Researcher: The target is an RlpA-like double-psi beta-barrel domain-containing protein from Asteraceae: MKTSKVGFLLLITLLISCTEARYKLEGGKNISMLPHYKRTLFASGNTNAVMTLNSFEKGGDGGGPSECDGEDHSNNLLIVALSSKWYNHGRRCFNYINIYYKDASTQAMVVDECSGCHGDIVDASSAVWLALGVSQSDWGETDITWSDA

The starting design is a 92-residue minibinder: SEKELFAKLHIAISGLSKSEMKAVIKIMKALLKMFQKENGPNPQAEKIYKRLEDLAKKVEATDPNDEEALADLQEDLLTLFKMQYYLFFYGN

Modelled complex:
Amino acid sequence: MKTSKVGFLLLITLLISCTEARYKLEGGKNISMLPHYKRTLFASGNTNAVMTLNSFEKGGDGGGPSECDGEDHSNNLLIVALSSKWYNHGRRCFNYINIYYKDASTQAMVVDECSGCHGDIVDASSAVWLALGVSQSDWGETDITWSDA
Amino acid sequence: SEKELFAKLHIAISGLSKSEMKAVIKIMKALLKMFQKENGPNPQAEKIYKRLEDLAKKVEATDPNDEEALADLQEDLLTLFKMQYYLFFYGN
């Protein structure tokens, strides 16, 4: 294993170990070190969006490598690009979302930002469209709902 | 599992003080330089490095007692940490 990878693993281990030790010393109660994602309380219902079709592959209409990792991806993967407001400066990178279409649902990983999208867009791979069972004659743009997984 | 790992990292990074964030950013930048020395120039590594430089400036300018401002910076740091994780372990 190369030195940079070992160093990064050591940093990960240090961060987690120090936090766990501090948590045990403070009695394991409600502590200020907990994440601030407390108030996704409005996520009790699904979010309305328009799903569009995107190619994540090299040379596709997606406009270059995915923003989260700088890589192109197979359209056979369950992946999405989100409008900038939901991409949230990369805070959703590598998170999964649930996507709902009629009685069907699937999970997809957020890998990209749709920077040219305005508002309420989930720009999805062909695999997502297939998993939701959208008739191919209807592909292009459809109403969906989604939630954080 | 990665989901469990990133949940633990979220907790750990959300507990960092201003000075601890500066130290973590400095280490992450050094590891990106080492990564590029080992693997050659990498556009993703440069993107993360530049965003870490910008984040370090914001952290330096932030009052260490401003919990809301620090929380936003902690979320930005977690974002870059996950990106660096994917670069190091899933990138070519």

How does it sit?

Modeller: Helices 1, 2 and 4 pack against the target's greasy N-terminal helix, while helices 3 and 4 reach its loops around Glu67 and Arg91. All structures and outcomes here are computed, not measured.

Researcher: Each step alters the parent sequence, the best design so far. Binder Lys47 pairs with target Glu67, Phe81 packs against target Phe8, Leu11, Ile12 and Leu15, and Gln84 touches that Phe8. Does Lys47→Ile + Phe81→Leu + Gln84→Ile make a weaker binder?

Modeller: Yes, far weaker, as predicted. Ile47 trades its salt bridge for target Phe94, while Leu81 and Ile84 touch only target Phe8. Leucine probably fills too little of that hydrophobic face.

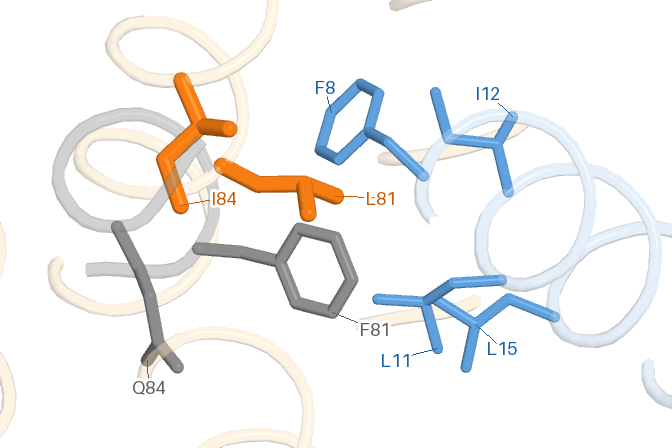
Phe81→Leu and Gln84→Ile near target Phe8, Leu11, Ile12 and Leu15, with old side chains gray, new ones orange and target residues blue. Each close-up shows one of several predicted models, with close polar atoms joined by dashes; some don't hold up in repeat predictions, and the text doesn't count them.

Researcher: Binder Ser14 grazes target Leu34, and Asp76 forms a salt bridge with target Arg91. Is Ser14→Trp + Asp76→Tyr an improvement?

Modeller: No, the prediction is much worse. Trp14 rests on target Leu34 and Pro35, but uncharged Tyr76 hardly reaches the arginine. The lost charge pair may outweigh the added packing.

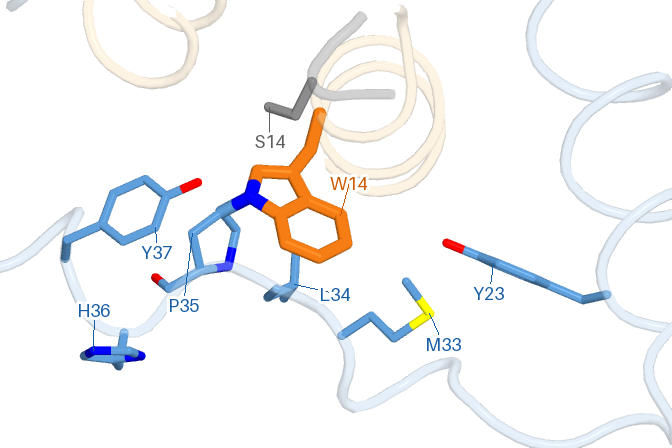
Ser14→Trp near target Leu34 and Pro35.

Researcher: Binder His10 lies against target Tyr37, and Tyr86 against target Phe94. Does His10→Arg + Tyr86→Val bind less or more avidly?

Modeller: More avidly, by prediction, so this becomes the parent sequence. Both contacts persist, and the longer Arg10 adds a hydrogen bond to target Thr40. That may help, though either swap could be responsible.

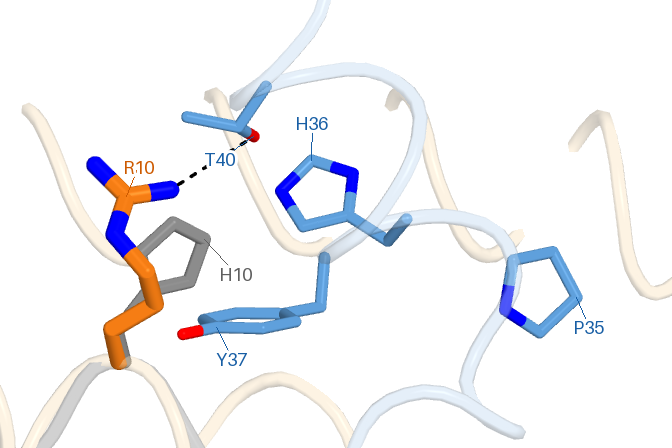
His10→Arg near target Tyr37 and Thr40.

Researcher: Binder Gln44 hydrogen-bonds to target Cys68's backbone and touches Asp69; Tyr85 covers target Phe8 and Ile12. What does Gln44→Thr + Tyr85→Glu do?

Modeller: It greatly weakens predicted binding. Thr44 seems too short to reach its loop, and Glu85 loses target Ile12 while placing a charge against a greasy surface.

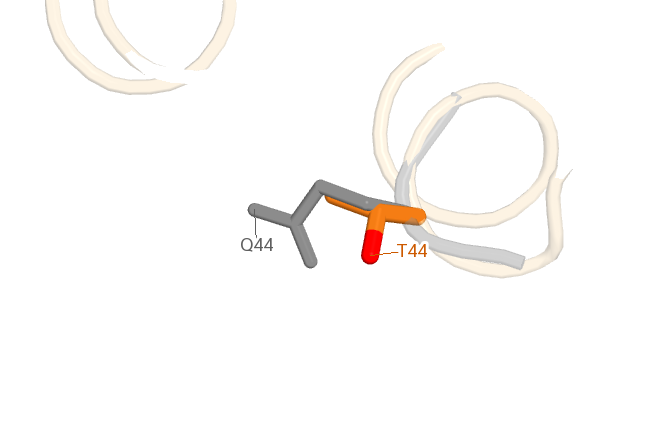
Gln44→Thr, with the old binder laid onto the new pose and no target residue close enough to draw.

Researcher: Binder Lys8 and Leu9 both touch target Ile16. Is Lys8→Arg + Leu9→Thr + Asp76→Ala, which also changes target Arg91's partner, an upgrade or a downgrade?

Modeller: A large predicted downgrade. Arg8 pairs with target Glu20, but Thr9 only brushes target Ile16, and Ala76 cannot form the salt bridge, a plausible cost.

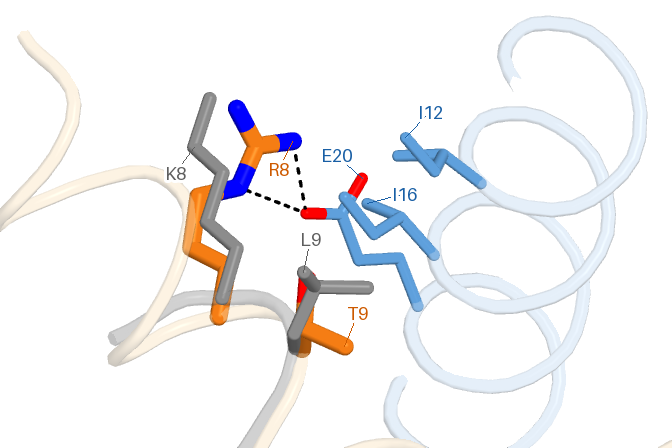
Lys8→Arg and Leu9→Thr near target Ile12, Ile16 and Glu20.

Researcher: Binder Ala12 sits against target Leu15, Leu31 against target Ser4, Gly7 and Phe8, and Asp76 against target Arg91. Does Ala12→Met + Leu31→Asn + Asp76→Ser weaken binding?

Modeller: Yes, severely in the prediction, with no reliable placement of the binder. Crowding at 12, polarity at 31 and lost charge at 76 are only guesses at why.

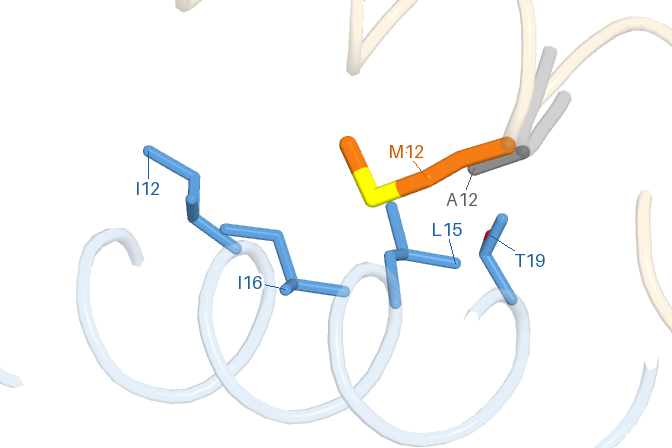
Ala12→Met near target Leu15 and Thr19.

Researcher: Binder Leu9 touches target Ile16, Asp76 holds target Arg91, and Phe81 spans the target's helix. Is Leu9→Phe + Asp76→Ser + Phe81→Leu an improvement?

Modeller: No, a major computed setback. Phe9 adds target Ile12 and Ser76 hydrogen-bonds to the arginine, but Leu81 again keeps only target Phe8. Neither smaller residue seems an adequate substitute.

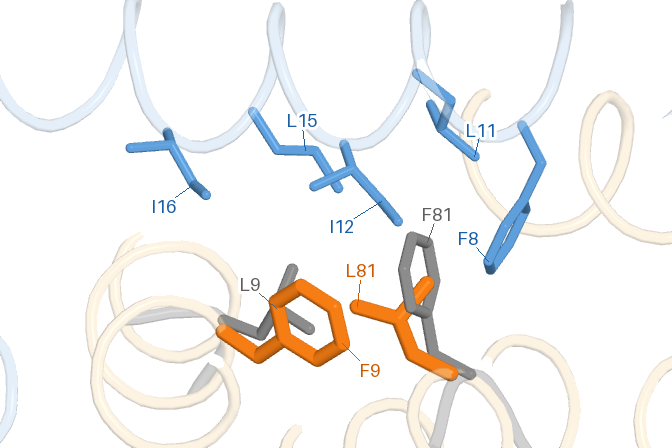
Phe81→Leu and Leu9→Phe near target Phe8, Ile12 and Ile16.

Researcher: Binder Gly15's backbone bonds to target Arg22, Met83 touches target Cys93, and Phe88 lies across target Ser4, Lys5 and Phe8. Does Gly15→Glu + Met83→Val + Phe88→Glu bind less or more avidly?

Modeller: Much less avidly, as modelled. Glu15 pairs with target Arg22, Val83 moves to target Cys68 and Phe94, and Glu88 hydrogen-bonds to target Ser4 and Lys5. These polar gains may not repay the lost aromatic ring.

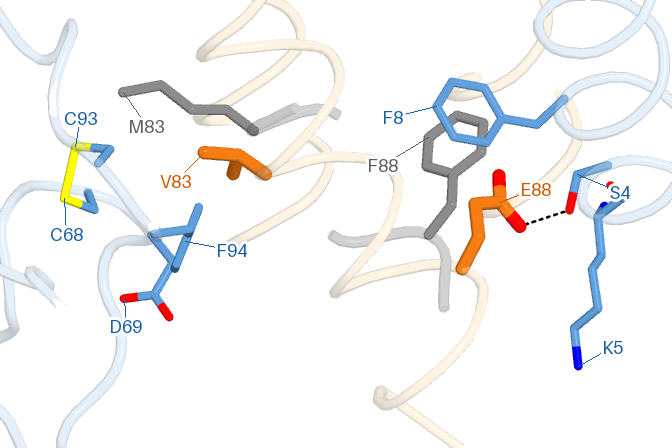
Phe88→Glu and Met83→Val near target Ser4, Phe8, Cys68 and Phe94.

Researcher: Binder Glu38 hydrogen-bonds to target Lys2, Thr3 and Ser4, Glu68 has no steady partner, and Asp76 pairs with target Arg91. What does Glu38→Asn + Glu68→Phe + Asp76→Asn do?

Modeller: It sharply weakens predicted binding and leaves the pose uncertain. Glutamate probably caps the start of the target's helix, a job that shorter, neutral asparagine may do poorly.

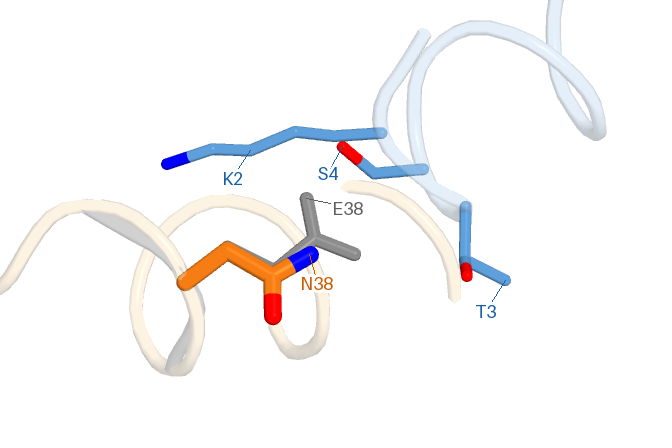
Glu38→Asn near target Lys2, Thr3 and Ser4, with the variant laid onto the earlier design's pose.

Researcher: Binder Asn39 skims target Lys2; Glu75 hydrogen-bonds to target His36 and touches Arg91. Is Asn39→Arg + Glu75→Met an upgrade or a downgrade?

Modeller: A predicted downgrade. Met75 keeps only the arginine contact. Arg39 approaches target Lys5, and repulsion may explain why binder Phe88 loses that lysine.

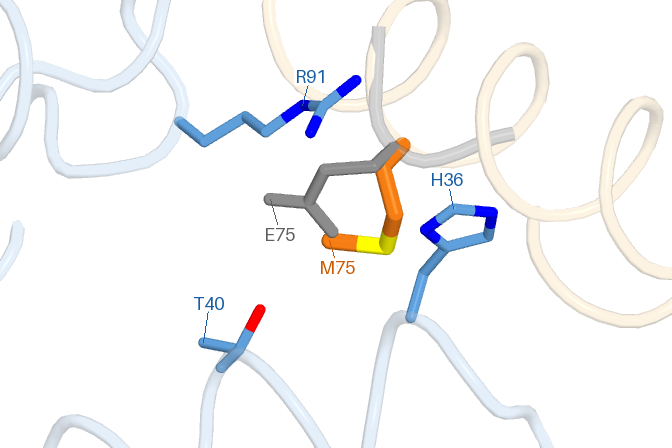
Glu75→Met near target His36 and Arg91.

Researcher: Binder Glu2 has no steady contact, Gly15 bonds to target Arg22, and Asn39 skims target Lys2. Does Glu2→Met + Gly15→Gln + Asn39→Asp make a weaker binder?

Modeller: No, it is predicted stronger and becomes the parent sequence. Met2 grazes target Phe94 and Met109, Gln15 keeps the backbone bond, and Asp39 pairs with target Lys2. An acid plausibly suits this lysine-rich end, though no swap is isolated.

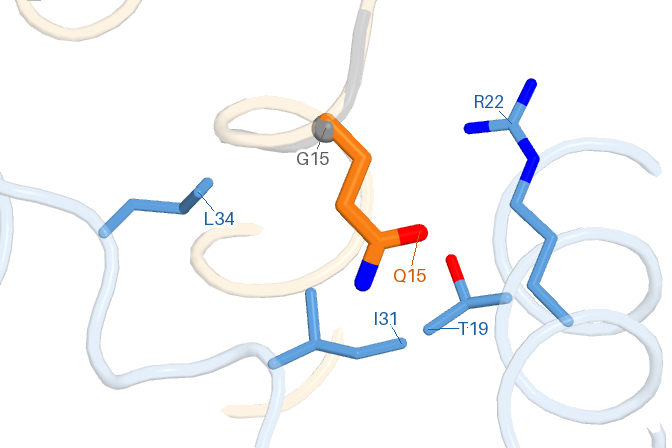
Gly15→Gln near target Arg22.

Researcher: Binder Ser19 and Met21 make no lasting target contact, while Gln44 meets target Cys68 and Asp69. Is Ser19→Ala + Met21→Leu + Gln44→His an improvement?

Modeller: No, it is predicted on par, so the parent sequence stays. Ala19 and Leu21 remain unengaged. His44 keeps both contacts and adds target Gly70, apparently having the reach threonine lacks.

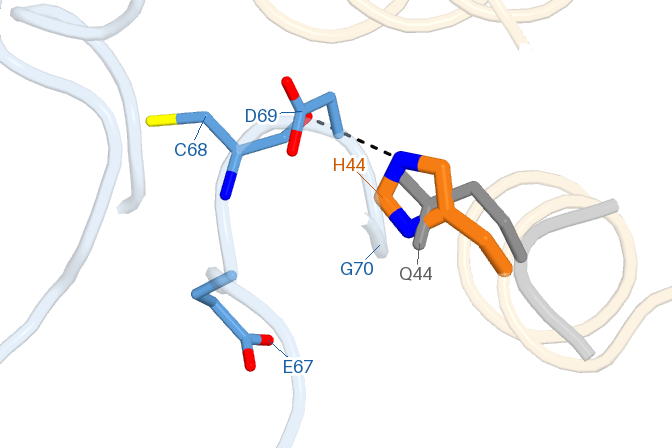
Gln44→His near target Cys68, Asp69 and Gly70.

Researcher: Binder Lys47 pairs with target Glu67, Asp72's backbone bonds to target Arg91, and Lys82 bonds to target Cys93 and Asn95. Does Lys47→Met + Asp72→Phe + Lys82→Thr bind less or more avidly?

Modeller: Far less avidly, by prediction. None of the new residues holds a steady contact, and the binder shifts. These polar links probably set its position on the loops.

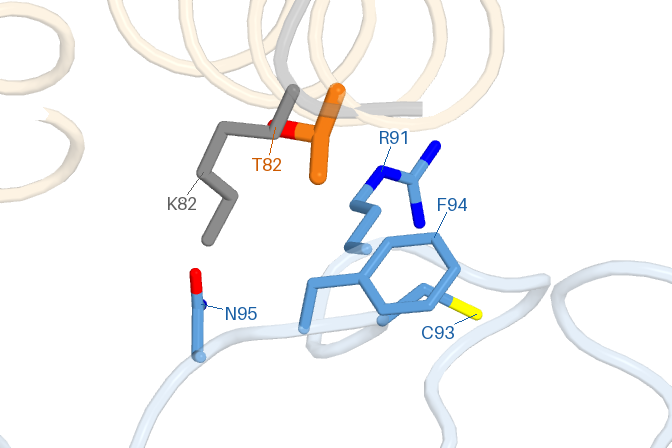
Lys82→Thr near target Cys93 and Asn95.

Researcher: Binder Arg10 touches target Tyr37, Asp39 target Lys2, and Val86 target Phe94. What does Arg10→Asn + Asp39→Asn + Val86→Tyr do?

Modeller: It greatly weakens predicted binding. Asn10 loses contact and Asn39 has no salt bridge, which likely outweighs Tyr86 adding target Asp69.

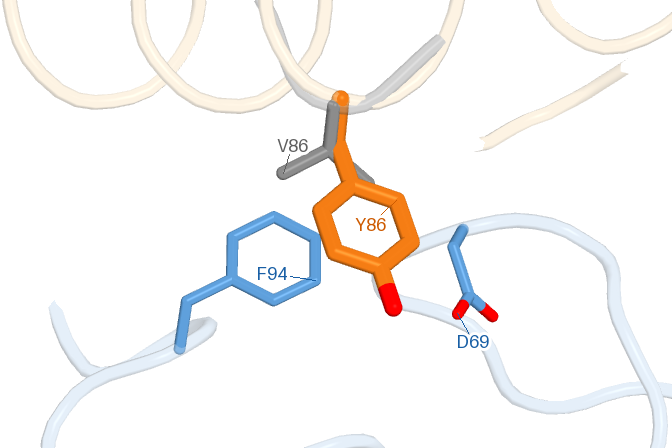
Val86→Tyr near target Asp69 and Phe94.

Researcher: Binder Glu38 meets the start of the target's helix, Lys82 bonds to target Cys93 and Asn95, and Met83 touches that cysteine. Is Glu38→Arg + Lys82→Arg + Met83→Glu an upgrade or a downgrade?

Modeller: A steep predicted downgrade, without a trustworthy pose to explain it. Arginine could be unwelcome at a helix's partially positive N-terminal end.

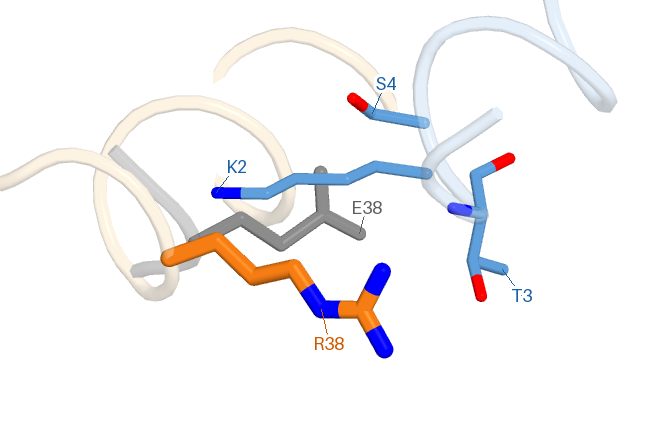
Glu38→Arg near target Lys2, Thr3 and Ser4, with the variant laid onto the earlier design's pose.

Researcher: Binder Leu9 now only brushes target Ile12 and Ile16, and Gln44 meets target Cys68 and Asp69. Does Leu9→Thr + Gln44→His weaken binding?

Modeller: No, it is predicted equivalent, and the parent sequence stays. Thr9 grazes target Ile16, and His44 again keeps its backbone bond. The earlier loss involving Thr9 therefore more likely comes from Lys8→Arg or Asp76→Ala.

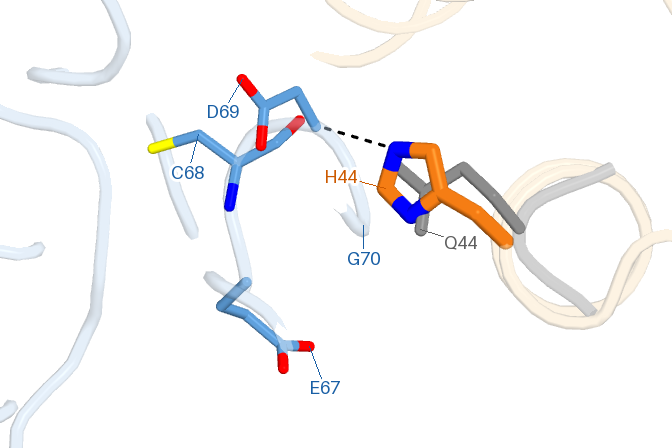
Gln44→His near target Glu67, Cys68, Asp69 and Gly70.

Researcher: Which design is best overall?

Modeller: The one carrying Glu2→Met + His10→Arg + Gly15→Gln + Asn39→Asp + Tyr86→Val, predicted to bind far better than the start, with a confidently modelled interface: SMKELFAKLRIAISQLSKSEMKAVIKIMKALLKMFQKEDGPNPQAEKIYKRLEDLAKKVEATDPNDEEALADLQEDLLTLFKMQYVLFFYGN

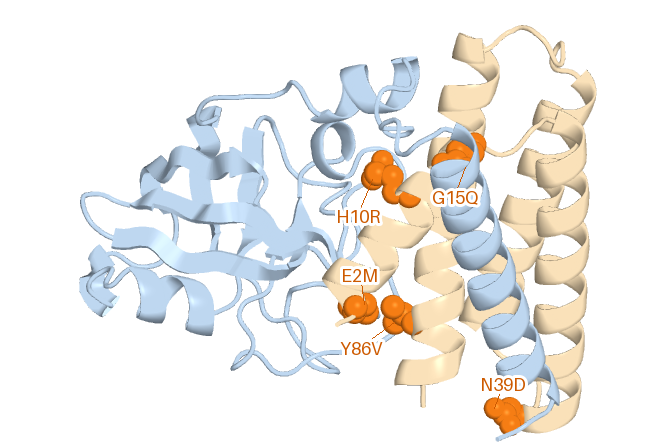
The final complex, target pale blue and binder pale orange, with side chains that differ from the start as orange spheres.

Researcher: What does this target want from a binder?

Modeller: The predictions favor large hydrophobic side chains against its N-terminal helix: binder Leu31, Phe81, Tyr85 and Phe88. They favor acids at binder 38 and 39 by that helix's start, and Asp76 opposite target Arg91. Binder Lys47 and Lys82 supply long, positively charged links to the barrel, Arg10 reaches target Tyr37, and position 44 accepts glutamine or histidine.

Because the swaps come in groups, individual roles remain inferences. Still, the predictions argue against shrinking or charging those hydrophobic residues, putting positive charge near target Lys2 and Lys5, or neutralizing binder Asp76.